The target is the 4'-phosphopantetheinyl transferase of Alkalibaculum bacchi.

Target sequence: MIYRYLLPNIAEKLGARQYHLLGEKLLSLALYEEKGIVYEREDIVKNQWGKPRLKKHLHIHYNITHSNNLLMCAIADVDVGIDVEKIREFNYCAALKVCSGDELYCINNGADKDRAFFKYWTLKESYVKAIGTGISYSMKEVNFIIESNEKIYCNKSNCSFRIIEDSKDYIAAICLINY

Starting nanobody, numbered sequentially along the chain: QVQLVESGGGLVQAGDSLRLSCAASGRTFSTSLAGWFRQALGKEREFVAVISRRGNRTYYTDSVKGRFTISRDNAKNTVYLQMNSLKPEDTAVYYCARFEIEPSPSEDERIIYAYWGQGTQVTVSS

Here is the predicted structure of the unmutated complex.
Amino acid sequence: MIYRYLLPNIAEKLGARQYHLLGEKLLSLALYEEKGIVYEREDIVKNQWGKPRLKKHLHIHYNITHSNNLLMCAIADVDVGIDVEKIREFNYCAALKVCSGDELYCINNGADKDRAFFKYWTLKESYVKAIGTGISYSMKEVNFIIESNEKIYCNKSNCSFRIIEDSKDYIAAICLINY
Amino acid sequence: QVQLVESGGGLVQAGDSLRLSCAASGRTFSTSLAGWFRQALGKEREFVAVISRRGNRTYYTDSVKGRFTISRDNAKNTVYLQMNSLKPEDTAVYYCARFEIEPSPSEDERIIYAYWGQGTQVTVSS
């Protein structure tokens, strides 16, 4: 289940701490609506890289992301990662650090280079968030061939990917991992 | 046209109560989450309370727990904030918000659009 919260004017008025707090409350309501779960702050446990889980409901996986006016929650039965980015002028130095040579070629030869970069970026971030290792994982080691937003090939096994947002302003990707 | 209009603000003394109302027009919000936010002078806007579409789940920021109650009347398309035991720190402009479920092409997706009110002033004197 994917929840998209389009939050114009709310996100622009909130500070980062208050936006994060709102996201946690919206996730709590989404978990109640989808799974009938009511939980307390004490029921949240985190791995060594900060990925949260519900200790009383370890079969439920969730991940949250936001960028500017778009907040997204994913709820799944398997490891899940979700990432959203507002499309902007991409940083080529960042692309050199995280993209393979083939991915860079696709970005540099695309009609919309910024959009292409953020497709690869959100795919890579969604994978890192799904495996739950945080910044300790090299994003250059996960690589993609993008045929369409629904048809994406990855060099990692047991993973599925989609581009779930490809609007004027945003790119978002989701990763599901079935071990 | 969708409009959210807050009312019920005013000047009160510490310890008093106020009830804010948020009336919606232009569409029915019976399927929406609803919330209250506030902004004190010189501060960032903060989350106060949120209520589920059926009114059976509520969440509050820590500073108002036990004093404030969010509720809704879906027949009147209205959301309320009952504010008891008011403190000078509660002085702010109070904004309501509605988080409406929009049509989605897939059963595994939910699209929620936020609507924002104009605000009502609450001033609590010591």
């Amino acid at each position: 289940m994917i929840y998209r919260y389009l939050l114009p004017n709310i996100a622009e008025k909130l500070g980062a701490r208050q936006y994060h707090l709102l996201g946690e409350k919206l996730l709590s309501l989404a978990l109640y609506e989808e799974k009938g779960i009511v939980y307390e702050r004490e029921d949240i446990v985190k791995n060594q890289w900060g990925k949260p889980r519900l200790k009383k409901h370890l079969h439920i996986h969730y991940n949250i992301t936001h960028s500017n006016n778009l907040l997204m929650c994913a709820i799944a039965d398997v490891d899940v990662g979700i990432d959203v980015e507002k499309i902007r002028e991409f940083n080529y130095c960042a692309a050199l650090k995280v993209c393979s040579g083939d991915e860079l070629y696709c970005i540099n030869n695309g009609a919309d280079k910024d959009r292409a970069f953020f497709k690869y970026w959100t795919l890579k971030e969604s994978y890192v968030k799904a495996i739950g290792t945080g910044i300790s994982y090299s994003m250059k080691e996960v690589n993609f061939i993008i045929e369409s937003n629904e048809k994406i090939y990855c060099n990692k096994s047991n993973c599925s990917f989609r581009i779930i947002e490809d609007s004027k302003d945003y790119i978002a990707a989701i990763c599901l991992i079935n071990y | 046209q969708v409009q959210l209009v807050e009312s019920g603000g005013g000047l009160v003394q510490a310890g008093d109560s106020l009830r804010l109302s948020c009336a919606a027009s232009g569409r029915t919000f019976s399927t929406s989450l609803a919330g209250w936010f506030r902004q004190a002078l010189g501060k960032e806007r903060e989350f106060v309370a949120v209520i589920s579409r059926r009114g059976n789940r509520t969440y509050y920021t820590d500073s108002v727990k036990g004093r404030f109650t969010i509720s809704r009347d879906n027949a009147k398309n209205t959301v309320y904030l009952q504010m008891n035991s008011l403190k000078p720190e509660d002085t702010a402009v109070y904004y309501c918000a509605r988080f409406e479920i929009e049509p989605s092409p897939s059963e595994d997706e939910r699209i929620i659009y936020a609507y924002w009110g104009q605000g009502t002033q609450v001033t609590v004197s010591s």

All structures and changes in binding described here are computed predictions, not measurements.

## Step 1: L33H

In CDR1 of the binder, L33 rests against L29 on a target helix. L33H leaves the predicted hold on the target far tighter than that of the starting design, and the variant becomes the incumbent, the best design so far. H33 keeps the contact with target L29 and also reaches target E33. A polar ring plausibly suits this boundary between a hydrophobic side chain and an acidic one.

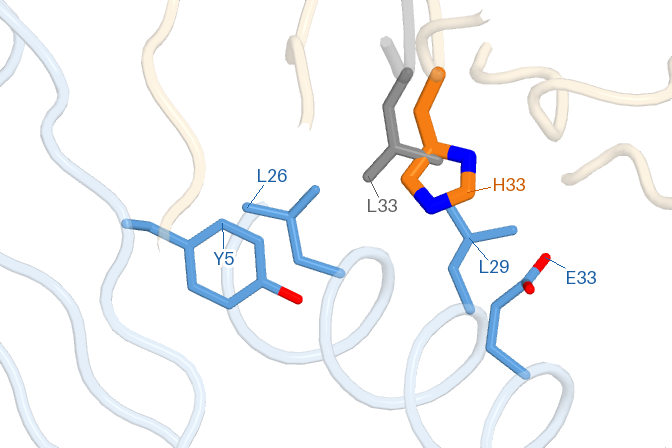
L33H beside target Y5, L26, L29 and E33, with the old side chain gray, the new one orange and target residues blue. The close-ups each come from a single predicted structure, whose polar contacts are dashed; the discussion ignores those that don't recur across predictions.

## Step 2: R57V and I112N

R57 in CDR2 lies against target Y32 and V38. I112 in CDR3 touches Y3 and Y5 on a target strand, while its backbone hydrogen-bonds to that of R4 and L6. Once R57V and I112N are made, the modelled interaction is severely undermined, and the incumbent stays.

The variant cannot be placed reliably on the target, so its contacts are unknown. A small polar asparagine may be a poor partner for the target's tyrosine rings, but this step alone cannot separate the substitutions.

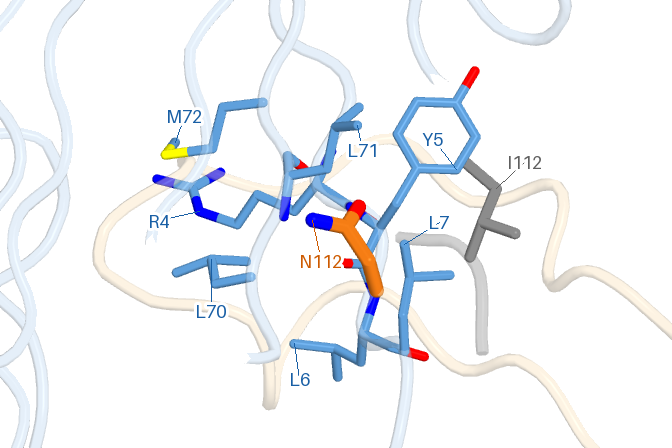
I112N, laid onto the earlier design's pose, with target R4, Y5, L6 and L7 among the residues drawn.

## Step 3: H33I and I112Y

Binder H33 touches target L29 and E33, and binder I112 touches target Y3 and Y5. If the binder undergoes H33I and I112Y, its complex is expected to form more readily, so both substitutions are carried forward.

I33 retains target L29 but gives up E33, and Y112 keeps its predecessor's contacts. Elsewhere, binder F47 gains contact with target L21 and binder I111 with target R4, while binder R110 loses its salt bridge to target E34. An aromatic ring may fit the target's tyrosines better, although neither substitution is tested alone here.

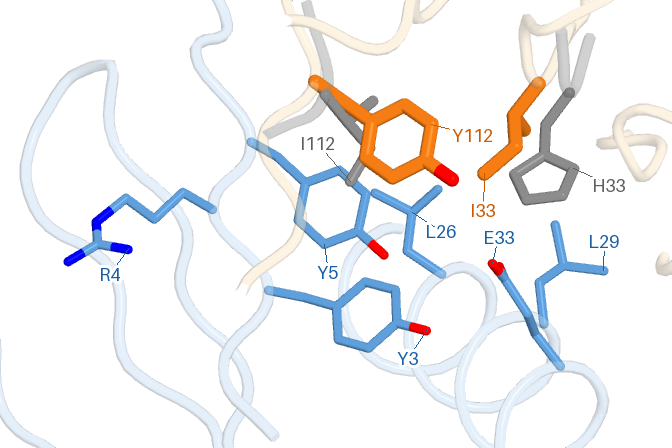
I112Y and H33I with target Y3, R4, Y5, L26, L29 and E33.

## Step 4: N56S, D108E and Y112V

N56 in CDR2 only grazes target Y32. In CDR3, D108 pairs its backbone with target I2, and Y112 lies against target Y3 and Y5. Together, N56S, D108E and Y112V greatly weaken predicted affinity, and none is kept.

S56 and E108 behave much like the residues they replace. V112 keeps its backbone bonds and target Y5 but no longer reaches Y3, and binder F47 loses target L21. The smaller side chain at 112 is a reasonable suspect, though the others may contribute.

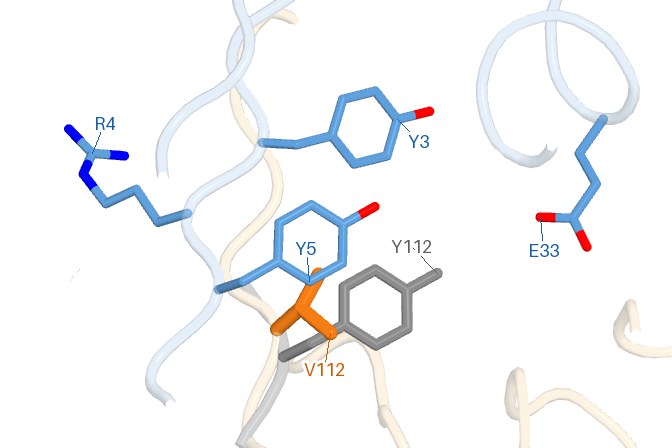
Y112V with target Y3, R4, Y5 and E33.

## Step 5: R57Y

R57Y puts an aromatic ring where the binder's arginine meets target Y32 and V38. Against the incumbent, predicted binding is worse, and R57 stays.

Y57 keeps both partners and adds target L29, so the contacts do not explain the loss. The rigid ring may fit less comfortably than a flexible arginine, and touching more residues need not mean a better interface.

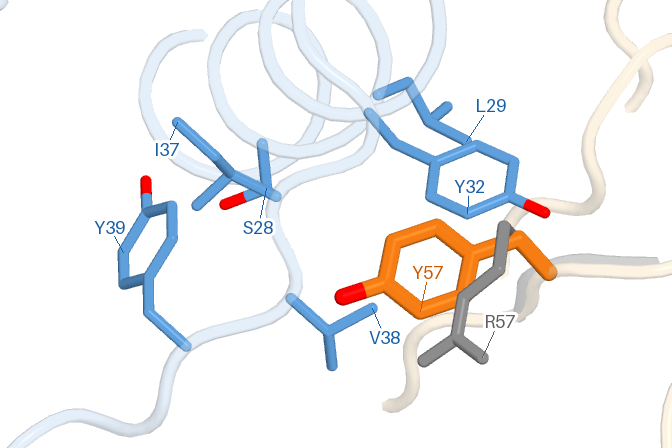
R57Y with target S28, L29, Y32, I37, V38 and Y39.

## Step 6: R57V

The same arginine, lying on target Y32 and V38, now becomes a small branched valine. Carrying R57V, the binder forms a modelled interaction that roughly matches that of the incumbent, which remains in place.

V57 touches target L29, Y32 and V38. This patch apparently accepts a compact hydrophobic residue without needing a positive charge. The result also points toward I112N as the main problem in step 2, albeit in a different background.

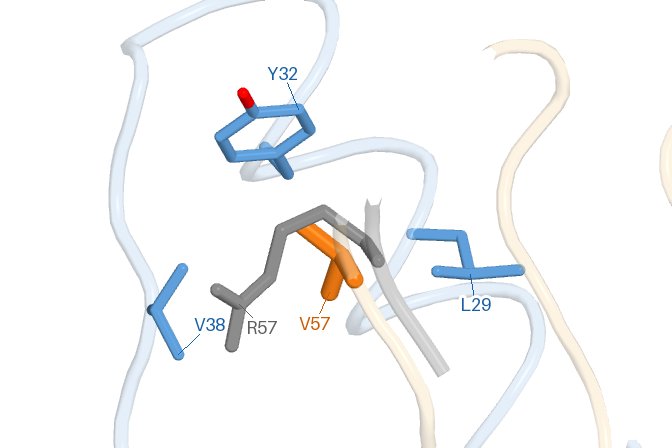
R57V with target L29, Y32 and V38.

## Step 7: R57V, T58A and E102P

Binder R57 contacts target Y32 and V38, whereas T58 in CDR2 and E102 in CDR3 have no lasting contact with the target. R57V, T58A and E102P leave the predicted hold far looser than the incumbent's, and the set is dropped.

V57 sits as in step 6, A58 and P102 stay off the target, and binder Y113 loses target P8. Since R57V alone is tolerated, the cost probably involves the other substitutions. Proline restricts the backbone and could distort CDR3 without touching the target.

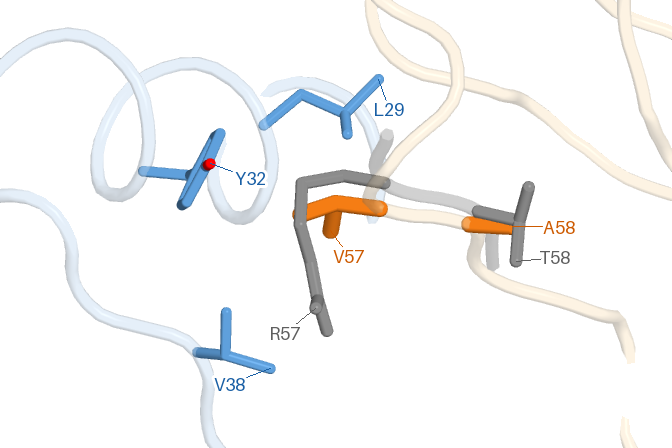
R57V and T58A with target L29, Y32 and V38.

## Step 8: I33L, Y112I and A114V

Binder I33 touches target L29, and binder Y112 touches target Y3 and Y5. A114 in CDR3 bonds to the backbone of target L6 and sits against L7. Once I33L, Y112I and A114V are made, the computed interaction is badly undermined, and the incumbent stands.

No dependable bound structure emerges. The first two substitutions restore starting residues, so this variant is simply the starting design with A114V. Undoing earlier gains probably accounts for some of the loss, and valine may also crowd the target at 114.

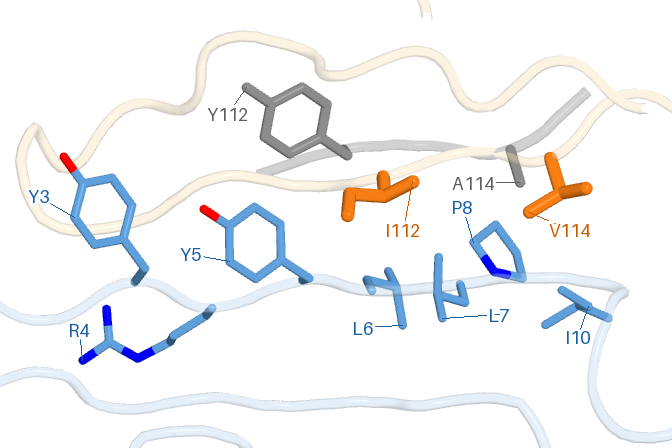
Y112I and A114V with target Y3 through P8 and I10.

## Step 9: E107P

E107 in CDR3 makes only glancing contact with target M1. If the binder undergoes E107P, its complex is predicted to form about as readily as before, and the incumbent is retained. P107 is just as peripheral, and the loop seems able to accept a constrained backbone here.

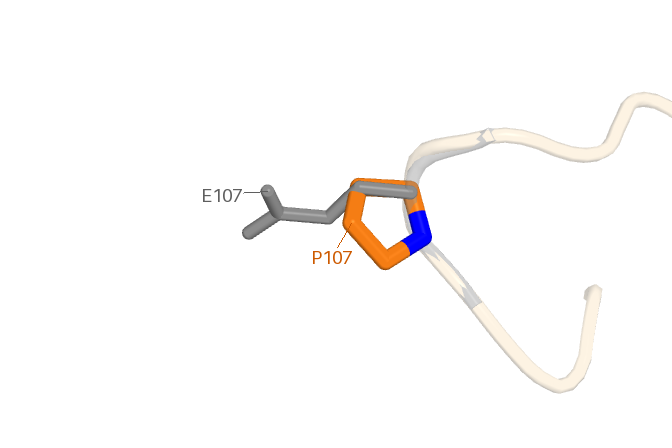
E107P, with no target residue close enough to be drawn.

## Step 10: E107G

Next, the same glutamate near target M1 loses its side chain altogether. E107G leaves predicted affinity essentially as it is, and is not adopted. G107 still only brushes M1. Tolerance of both proline and glycine suggests that backbone stiffness matters little at this position.

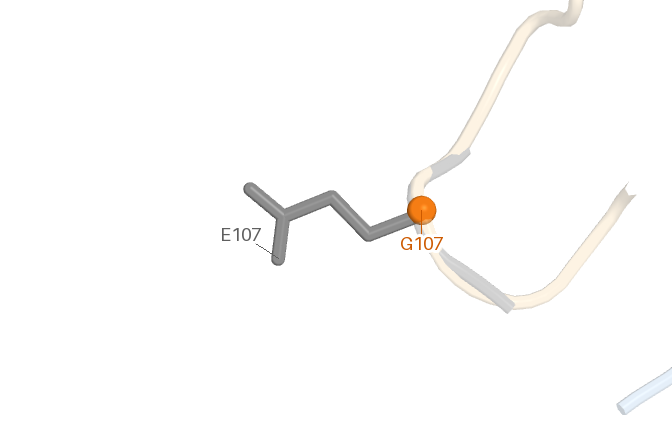
E107G, with no target residue near enough to show.

## Step 11: E107D

E107D keeps the negative charge but shortens the side chain that skims target M1. Compared with the incumbent, modelled binding is about equivalent, so E107 stays. D107 remains marginal to the interface, which probably explains why such different residues are interchangeable here.

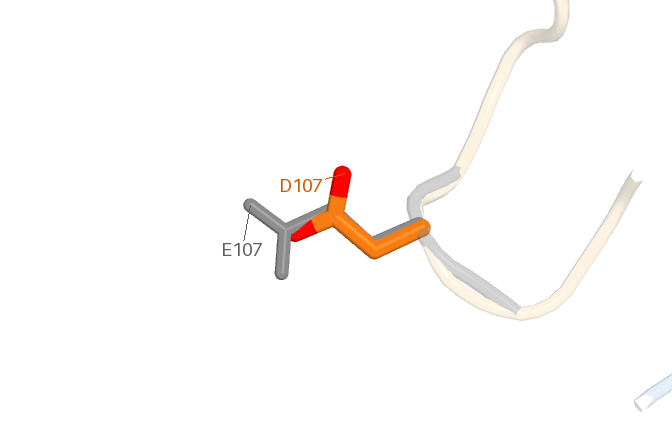
E107D, with no target residue within drawing distance.

## Step 12: E109P

E109 in CDR3 forms a salt bridge with target R4. Carrying E109P, the binder forms a predicted interaction far weaker than that of the incumbent, and the substitution is rejected.

P109 touches target I2, but the salt bridge is gone, as is the backbone bond between binder D108 and target I2. Binder F99 gains target L26 and binder R110 regains its bridge to target E34, without making up the loss. Unlike position 107, this site lies within the stretch that pairs with the target strand, so proline likely costs both a charge pair and backbone geometry.

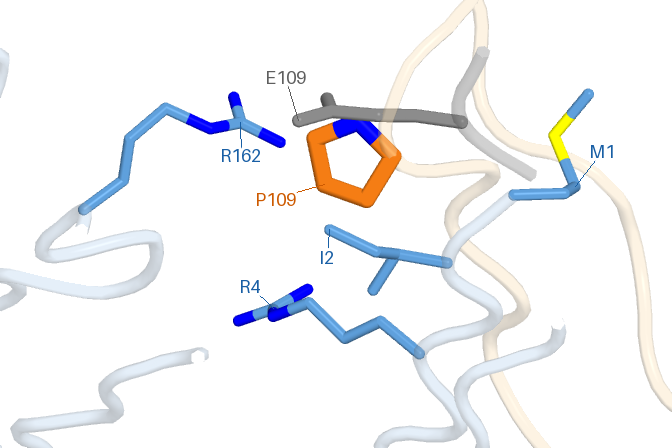
E109P with target M1, I2, R4 and R162.

## Step 13: T31N, N56D and T58A

T31 in CDR1 and T58 in CDR2 make no steady contact with the target, and binder N56 grazes target Y32. T31N, N56D and T58A leave the predicted hold tighter, and this variant becomes the incumbent.

D56 now lies against target Y32 and hydrogen-bonds to it, while N31 and A58 remain off the target. Binder I33 gains target L26, and binder R53 gains side contact and a backbone hydrogen bond with target E33, although binder Y112 loses target Y3. A carboxylate is a good acceptor for a tyrosine hydroxyl, which makes D56 a plausible contributor, but the credit belongs to the set.

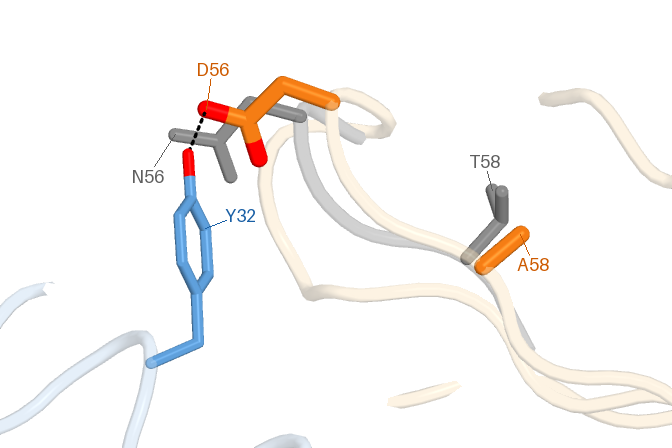
N56D and T58A with target Y32.

## Step 14: I33L, Y59S and E107D

Binder I33 touches target L26 and L29, Y59 in CDR2 covers target K25, S28 and L29, and binder E107 skims target M1. Once I33L, Y59S and E107D are made, the modelled interaction is roughly preserved, and the incumbent is unchanged.

L33 only brushes target Y5, L26 and L29, and D107 stays peripheral. S59 touches target K25 and hydrogen-bonds to it. Binder Y112 regains target Y3, while binder R53 loses its packing and backbone bond with target E33. The gains may offset the losses.

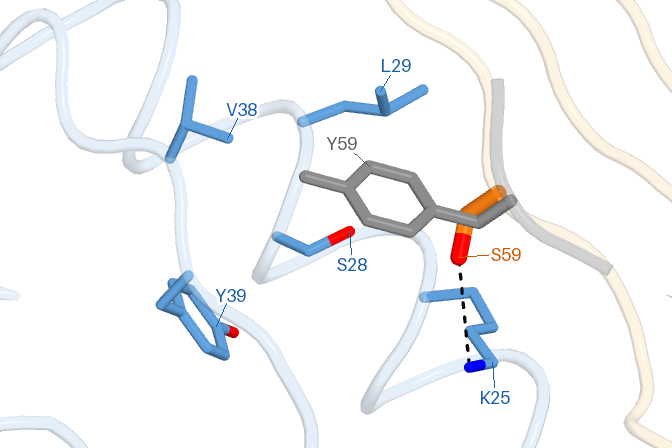
Y59S with target K25, S28, L29, V38 and Y39.

## Step 15: R57I and Y112I

In the incumbent, R57 lies against target L29, Y32 and V38, and Y112 against target Y5. If the binder undergoes R57I and Y112I, its complex is expected to form less readily, so neither is kept.

I57 retains target Y32 and V38 but loses L29. I112 keeps the backbone bonds and touches target Y3 and Y5. Elsewhere, binder I33 loses target L26, and binder R53 loses its packing and backbone bond with target E33. These indirect losses suggest a shift in how the binder sits, which either substitution could cause.

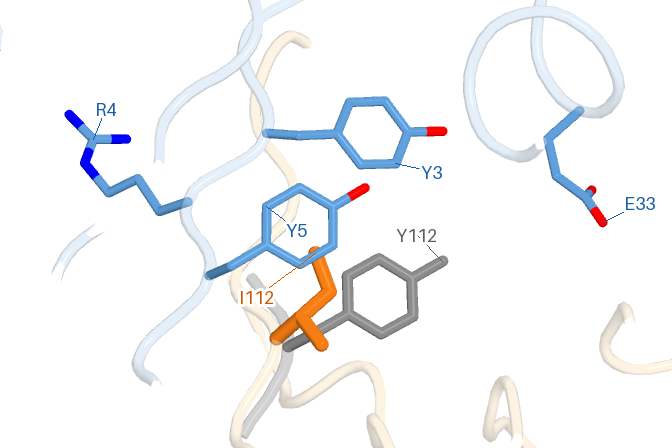
Y112I with target Y3, R4, Y5 and E33.

## Step 16: R53H and A114H

R53 in CDR2 engages target E33 through packing, a backbone hydrogen bond and a salt bridge. Binder A114 bonds to target L6 and touches L7. Together, R53H and A114H sharply weaken predicted affinity, and the incumbent remains.

H53 keeps the other contacts with target E33 but lacks the salt bridge, as expected for a mostly neutral side chain. H114 adds target P8 to its contacts, while binder Y113 loses that same residue. Lost charge pairing, crowding by the larger residue at 114, or both may be responsible.

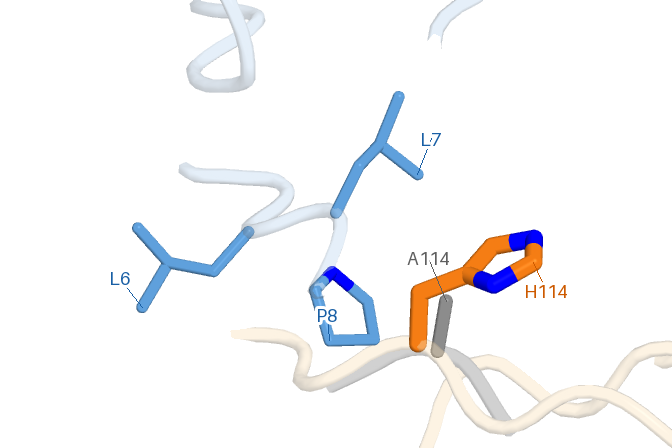
A114H with target L6, L7 and P8.

## Step 17: Y112V

Y112V, now made alone, replaces the binder tyrosine that rests on target Y5 and pairs its backbone with R4 and L6. Relative to the incumbent, computed binding is worse, and Y112 stays.

V112 keeps the same partners, but binder I111 loses target R4 and binder R53 loses its backbone bond to target E33. The larger aromatic side chain may therefore help seat other parts of the interface.

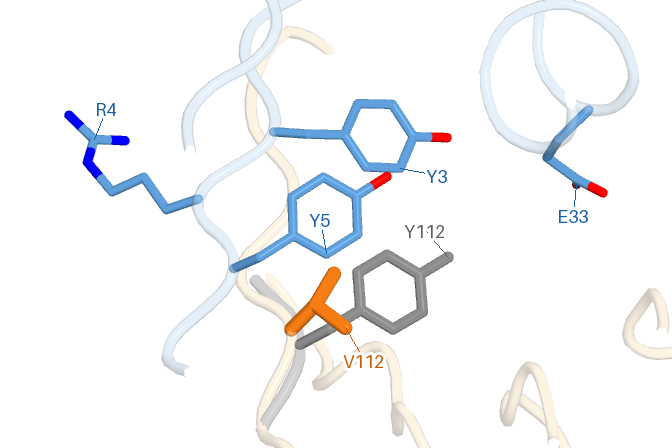
Y112V beside target Y3, R4, Y5 and E33.

## What the target wants

The best design is that of step 13, which differs from the start by T31N, L33I, N56D, T58A and I112Y. It is predicted to bind far better than the starting design, and its interface is modelled with confidence.

Final sequence: QVQLVESGGGLVQAGDSLRLSCAASGRTFSNSIAGWFRQALGKEREFVAVISRRGDRAYYTDSVKGRFTISRDNAKNTVYLQMNSLKPEDTAVYYCARFEIEPSPSEDERIYYAYWGQGTQVTVSS

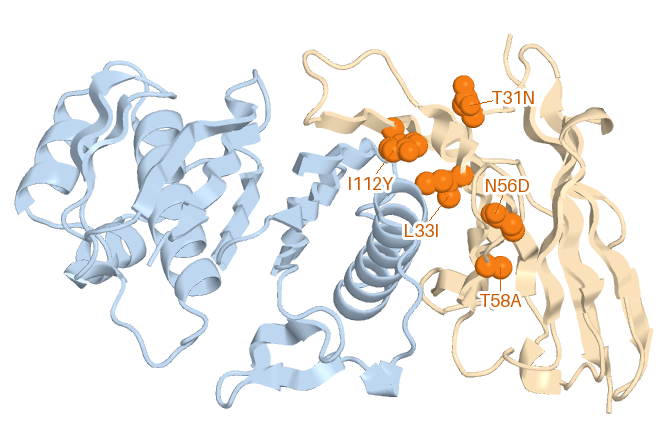
The final complex, with the target pale blue, the binder pale orange and the side chains that differ from the start as orange spheres.

The predictions favor a CDR3 that runs along the target's first strand, with binder positions 108, 110, 112 and 114 bonding to the backbone of target I2, R4 and L6. Within this stretch they favor glutamate at 109 opposite target R4, tyrosine at 112 against target Y5, and probably a small residue at 114.

On the target's helical face, the favored design places binder I33 against L26 and L29, the positive R53 against E33, and the acceptor D56 against Y32. Histidine at 33 also does far better than the starting leucine. Binder position 57 accepts arginine or valine, 59 tolerates serine in the combination tried, and 107 accepts every replacement tested. Framework residues F37, E44 to F47, D62 and W116 add further contacts, but their preferences are untested.

The predictions disfavor proline at 109, valine at 112 and tyrosine at 57. With less certainty, because they appear only in combinations, they also argue against asparagine or isoleucine at 112, larger residues at 114, proline at 102 and loss of the positive charge at 53.